The surface covered by this 70-residue minibinder was a mostly helical patch on a Nocardioides protein-tyrosine phosphatase, with a nonpolar centre and a rim of glutamates. All structures and outcomes here were computed by a prediction model, not measured, and real binding may differ.

Target sequence: MRILIVCVGNVCRSPLGERLLRLALADEVAAGLVEVTSAGTGALEGRAMEPDAAAELARLGGSADGFVARAVTDEMLRASDLVLTATTEVRKQVVGITPAVLHRTFTLKELALVVEEEAQHVQVLPDVRRAMRALSARRGAVSRNDLDVPDPMGRDAARHREAADQIAATVEVLAPLVAVLVEERQAAEAEALEAQEAQEEAQEARAGEA

Starting binder: MEEIVKAIKEYLKGVPDSVLNVPFYAIRKEATKFVKVLKEELGFPGISEQKQKKTRFVFVIELLKYRRSQ

Co-folded model of the target and the binder:
Amino acid sequence: MRILIVCVGNVCRSPLGERLLRLALADEVAAGLVEVTSAGTGALEGRAMEPDAAAELARLGGSADGFVARAVTDEMLRASDLVLTATTEVRKQVVGITPAVLHRTFTLKELALVVEEEAQHVQVLPDVRRAMRALSARRGAVSRNDLDVPDPMGRDAARHREAADQIAATVEVLAPLVAVLVEERQAAEAEALEAQEAQEEAQEARAGEA
Amino acid sequence: MEEIVKAIKEYLKGVPDSVLNVPFYAIRKEATKFVKVLKEELGFPGISEQKQKKTRFVFVIELLKYRRSQ
């Protein structure tokens, strides 16, 4: 399952989201079942994570090691099963680049609210893009409060702490969603493999009778 | 799921602060513990693997909501 997190600069908010979600899903990432990356709509390409954002990531147990900012592309968006944005304006920009991702693009806060309010109605499907489309259809069932993570760039440590805490809160909700979808996909793949092996054994047995 | 959600909410009322304040990385372990209680103590011994997966997911969400309301 490929997840892309997008903000403007790709040095504060989306790197935090990327590294916190990777931390929450460390087993799935290590197994190659989940890939979490980030990009920016006005990226400071080639730069490391902002020091104040990296400090907040470290406080929360993550690592900024090896992070390099990059611009979002149509190719990245098309390859993603889920696109998560820091703000509603970035969500609009992402869909403007790649309209095909409309039904699998949410702000971080928006998807967290949908999951919190609609948890028992979440469709746990092996086709993760179908699951995201079903969740997209439910976005109107939740309150339309502030769905933006404020931009901490160039601001004091308190503003960076607030943004990081907001992102961490969304990750706590989104990680269990991703985990259950990946678990369901794995179960469906295992079941399909068993059925294929049983069919091949039956064909071999039938050929042996002839 | 409505009966299981009711069981989750009732279970959460009786948990100690140590369970409610589980660190970020340990929340999924608490969900697994709840499913064991659901099967052994709360009258769902034949719950399917599919429903167990969804129960673990819903438990985590309900725990986060309950913690926030305290």

The binder's fourth helix lay across the patch, presenting Phe57, Val58, Val60, Ile61 and Leu64 to the area around target Ala119, Val173 and Pro176. Lysines and arginines at either end reached the acidic rim.

Introduced into the starting design, p.Ile61Leu produced a predicted loss in binding. Binder Ile61 had rested against target Val115, Ala119, Val173 and Pro176, whereas leucine reached only Val115. Binder Phe57 and Val58 also lost target Ala119, suggesting that moving the side chain's branch point disturbed the seating of the helix.

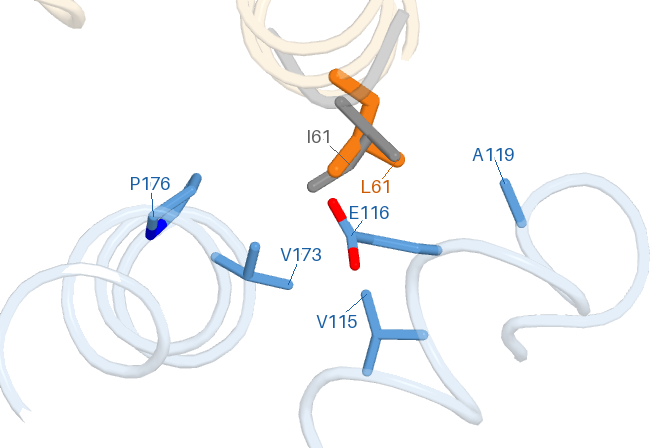
The p.Ile61Leu swap, with the old side chain gray, the new one orange and target Val115, Glu116, Ala119, Val173 and Pro176 blue. Here and below, any dashes link polar atoms that lie close in one sampled model; only those that persist from model to model count as bonds in the text.

With p.Ile27His present, the binder's modelled hold on the target tightened. Neither side chain at this third-helix position touched the target steadily, so the contacts did not explain the gain. This mutant became the best design so far.

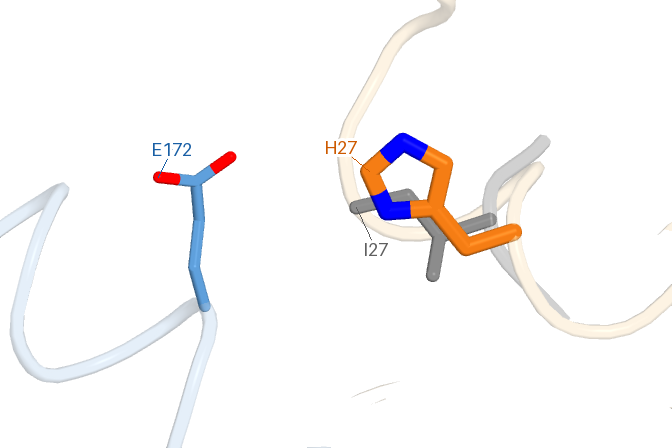
The p.Ile27His swap, shown with target Glu172.

Judged against the best design so far, the p.Pro23Asn mutant's predicted hold was far looser. Binder Pro23 sat in a loop without lasting target contact, yet the mutant could not be placed reliably on the target. The contacts offered no reason.

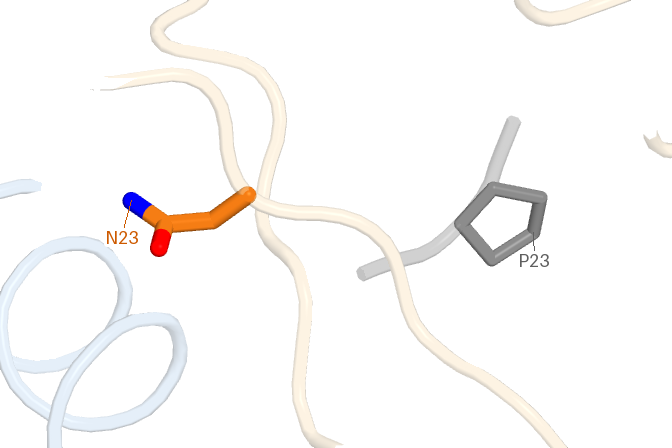
The p.Pro23Asn mutant laid onto the earlier pose, with no target residue close enough to draw.

Once p.Leu64Phe was made, the computed interaction was severely undermined. Binder Leu64 had lain against target Glu172 and Val173, and with phenylalanine no dependable binding arrangement emerged. The rigid ring may have been too bulky for that spot.

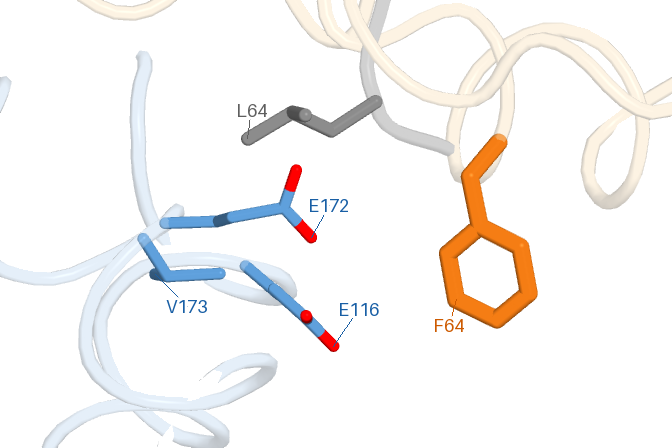
The p.Leu64Phe mutant laid onto the earlier pose beside target Glu116, Glu172 and Val173.

Introduced into the best design so far, p.Leu64Lys produced a large predicted loss in binding. The binder's placement again became uncertain. Although lysine could in principle pair with target Glu172, its charge probably made it a poor cover for the neighbouring Val173.

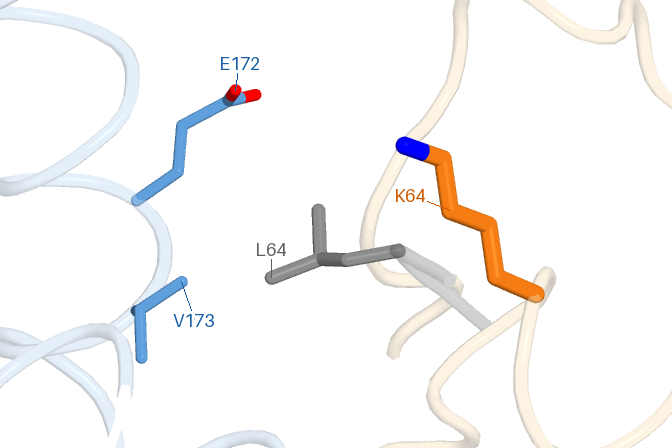
The p.Leu64Lys mutant laid onto the earlier pose beside target Glu172 and Val173.

With p.Val60Lys present, the expected hold loosened greatly. Binder Val60 had sat against target Pro176, which lysine only grazed. Binder Lys54 and Arg68 gained contacts, but Val5 lost target Gln120 and binder Phe24 lost target Ala24 and Glu172. A long, charged side chain at the edge of the nonpolar patch may have shifted the binder.

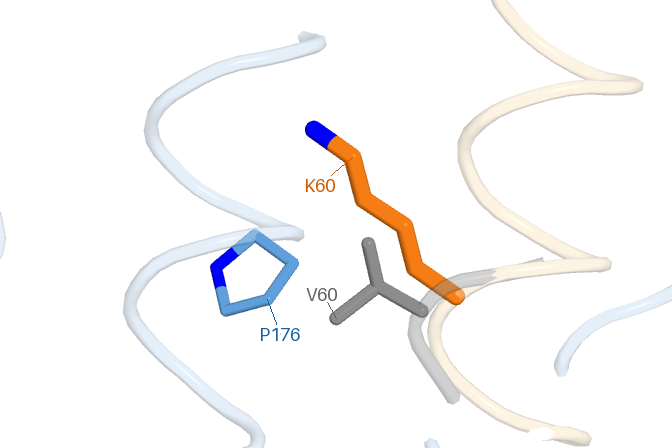
The p.Val60Lys swap beside target Pro176.

Compared with the best design so far, the p.Phe57Val mutant's modelled hold was far looser. The binder's ring had spanned target Val115, Ala119, Val122, Pro176, Leu177 and Val180, and without it no trustworthy complex was predicted. Valine was presumably too small to bridge that surface.

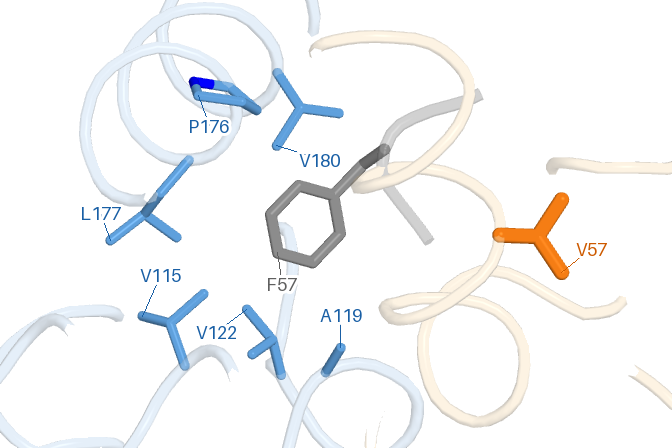
The p.Phe57Val mutant laid onto the earlier pose among target Val115, Ala119, Val122, Pro176, Leu177 and Val180.

Once p.Lys53Phe was made, the predicted interaction was badly undermined. Binder Lys53, on the fourth helix, had leaned on target Glu183 and formed a salt bridge with Glu184, while the mutant had no well-defined position. A neutral ring likely suited this acidic stretch poorly.

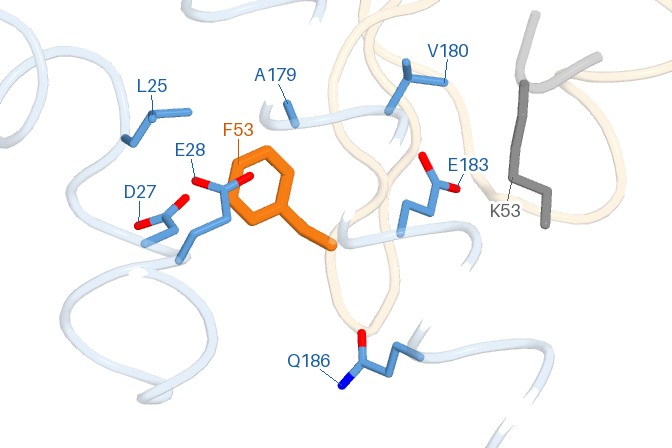
The p.Lys53Phe mutant laid onto the earlier pose, with target residues including Glu28, Val180 and Glu183.

Placed in the best design so far, p.Ile61Phe produced a large computed loss in binding. The ring met the same target residues as isoleucine, but binder Val5, Phe57 and Val58 lost target Gln120, Val115 and Ala119, respectively. The larger side chain seemed to keep its own contacts at the expense of others.

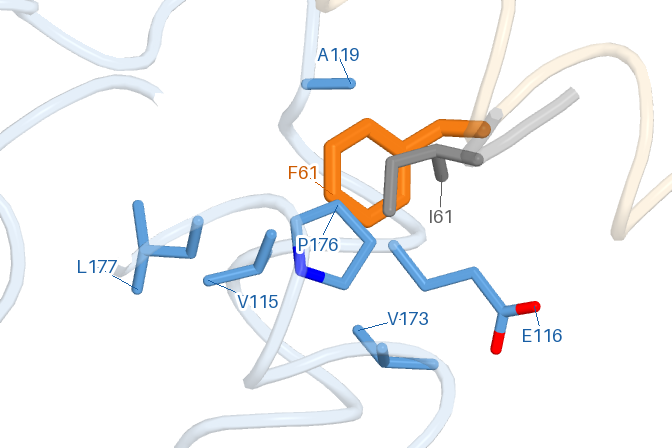
The p.Ile61Phe swap among target Val115, Glu116, Ala119, Val173, Pro176 and Leu177.

With p.Tyr25Lys present, the predicted hold tightened. On the binder's third helix, tyrosine's contact with target Ala24 gave way to a salt bridge with target Asp27. Binder Phe24 traded target Ala24 and Glu172 for Ala179, and binder Ile61 added target Glu116. Either the charge pairing or the repacking may have helped, and the swap was carried forward alongside p.Ile27His.

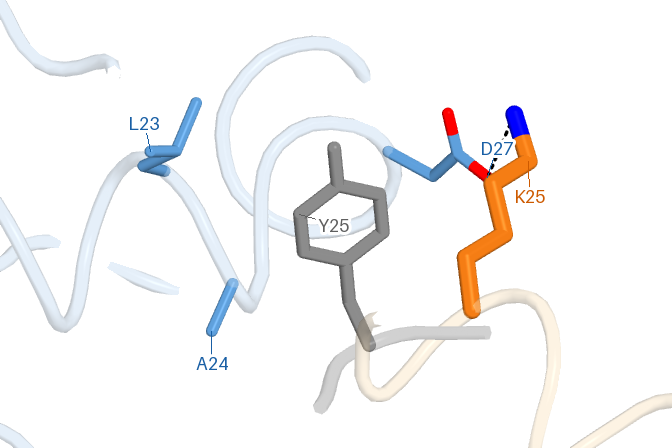
The p.Tyr25Lys swap near target Leu23, Ala24 and Asp27.

Judged against this updated design, the p.Arg56Thr mutant's expected hold was looser. Binder Arg56 had formed a salt bridge from the fourth helix to target Glu183. Threonine, short and neutral, made no stable contact, which plausibly accounted for the loss.

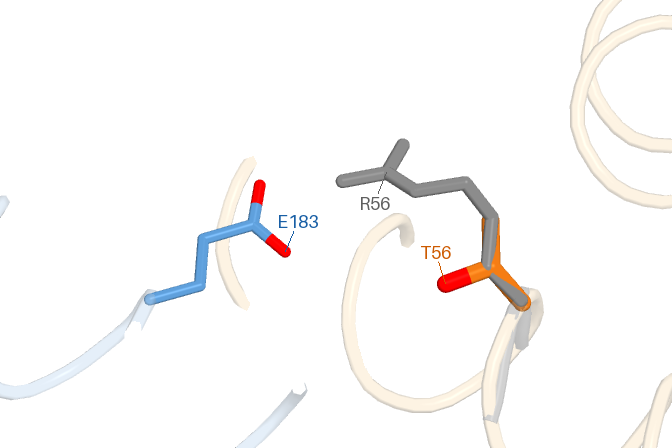
The p.Arg56Thr swap beside target Glu183.

Once p.Lys54Glu was made, the modelled interaction was undermined. Binder Lys54 had touched target Gln120 and hydrogen-bonded to the backbone of Gln120 and Val122, whereas glutamate only rested on target Val124. The salt bridges of binder Lys25 and Arg28 also rearranged, and binder Lys53 lost target Glu183. Adding negative charge near an acidic surface may have been the problem.

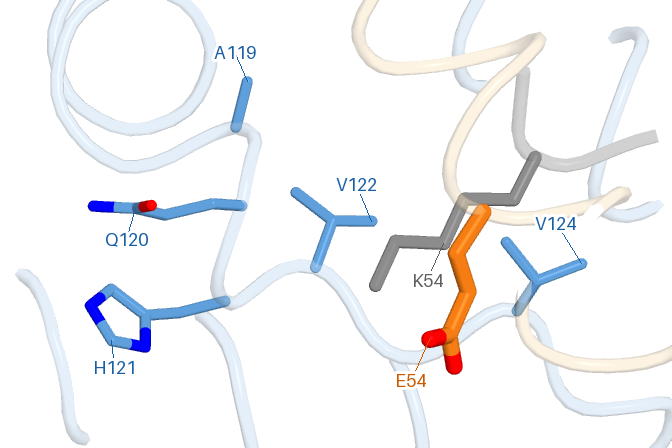
The p.Lys54Glu swap near target Gln120, Val122 and Val124.

Introduced into the best design so far, p.Lys54Ile produced essentially no net change in predicted binding and was not kept. Isoleucine likewise exchanged the backbone hydrogen bonds for contact with target Val124. Those bonds therefore looked replaceable, and glutamate's charge became the likelier cause of the previous loss.

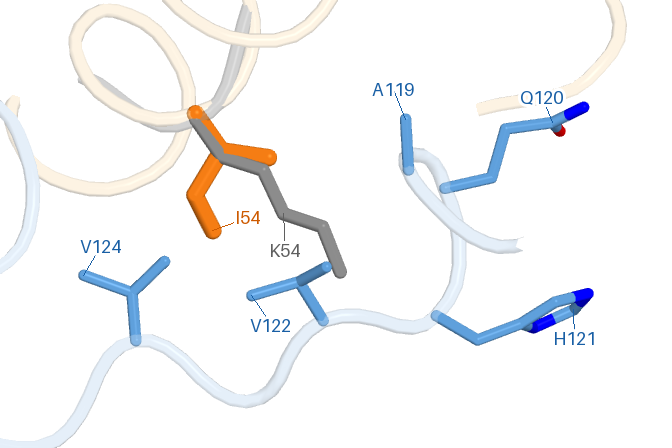
The p.Lys54Ile swap near target Gln120, Val122 and Val124.

With p.Leu64Asn present, the computed hold loosened sharply. Asparagine hydrogen-bonded to the backbone of target Glu172 but gave up leucine's packing against Glu172 and Val173. Neither that bond nor a new contact between binder Met1 and target Gln120 appeared to repay the lost nonpolar cover.

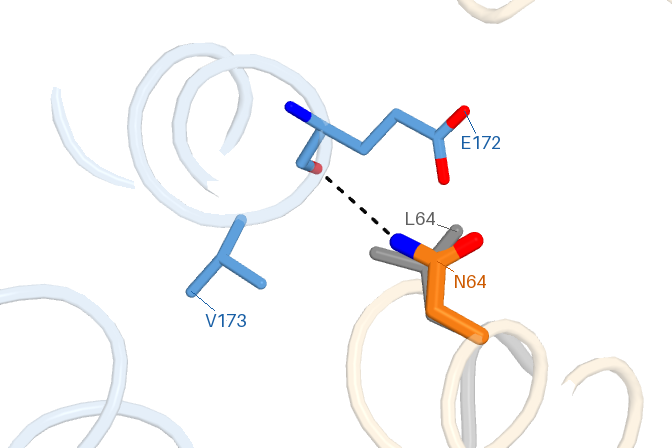
The p.Leu64Asn swap beside target Glu172 and Val173.

Judged against the best design so far, the p.Pro23Asn/p.Lys53Arg mutant's predicted hold was firmer, and both swaps were kept. Binder Asn23 made no persistent contact, while Arg53 preserved lysine's contact with target Glu183 and salt bridge to Glu184. Binder Met1 gained target Gln120, binder Arg28 paired with target Glu183, and binder Gln50 hydrogen-bonded to target Glu184, although binder Lys25 lost its bridge to target Asp27. Neither swap could be credited separately: p.Lys53Arg was never tried alone, and p.Pro23Asn had fared very poorly alone in a design that still carried Tyr25.

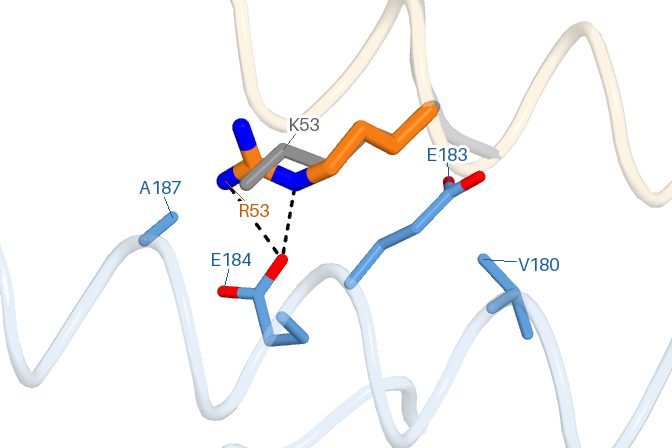
The p.Lys53Arg swap near target Val180, Glu183, Glu184 and Ala187.

Once p.Gln50Tyr was made, the modelled interaction stayed about as strong as in the best design so far. At this fourth-helix position, tyrosine lost the hydrogen bond to target Glu184 but still lay against it and also reached target Val124. The exchange seemed to balance out, and glutamine was retained.

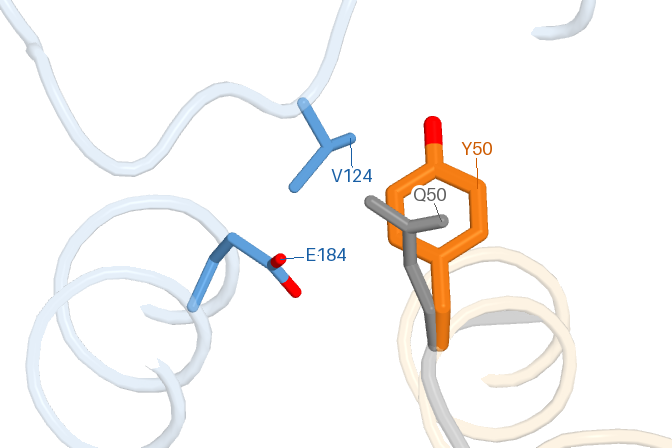
The p.Gln50Tyr swap with target Val124 and Glu184.

Introduced into the best design so far, p.Ile61Lys produced a loss in expected binding. Lysine kept target Glu116 and Ala119 but left Val115, Val173 and Pro176, and binder Met1, Lys54 and Val58 also lost contacts. The charged side chain probably favored the rim, leaving the nonpolar centre less well filled.

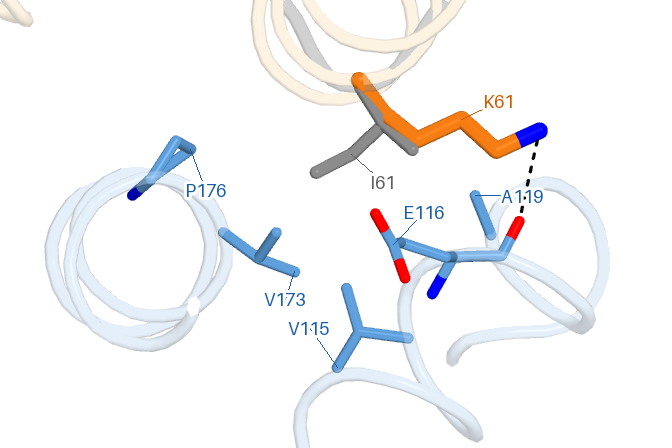
The p.Ile61Lys swap among target Val115, Glu116, Ala119, Val173 and Pro176.

The best design overall carried p.Pro23Asn/p.Tyr25Lys/p.Ile27His/p.Lys53Arg and ranked far above the start in predicted binding.

Final binder: MEEIVKAIKEYLKGVPDSVLNVNFKAHRKEATKFVKVLKEELGFPGISEQKQRKTRFVFVIELLKYRRSQ

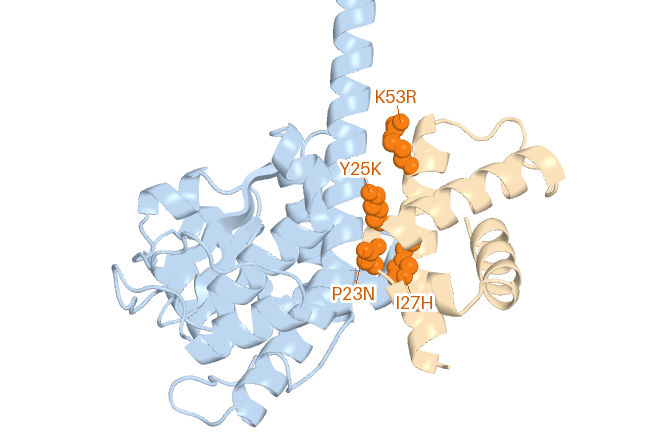
The final complex, with the target pale blue, the binder pale orange and side chains that differ from the start as orange spheres.

Against this target, the predictions favor a helix with closely fitted nonpolar side chains. Binder position 57 suits a large ring reaching from target Val115 to Val180. Isoleucine at binder position 61, valine at 60 and leucine at 64 complete the cover over target Pro176 and Val173. Every swap tried at these positions lowered predicted binding, including the nonpolar ones, so shape appears to matter along with hydrophobicity.

Around that core, the predictions favor long, positive side chains at binder positions 53 and 56, facing target Glu183 and Glu184. Binder Arg28, Arg67 and Arg68 also pair with rim glutamates, though none was varied. Binder positions 50 and 54 tolerate tyrosine and isoleucine, respectively, near target Val124. Lysine at binder position 25 and histidine at 27 are favored, although neither has a steady contact in the final complex. The changes to avoid in the binder are charged or polar groups in the core, extra bulk at 61 or 64, a small residue at 57, loss of positive charge at 53 or 56, and negative charge at 54.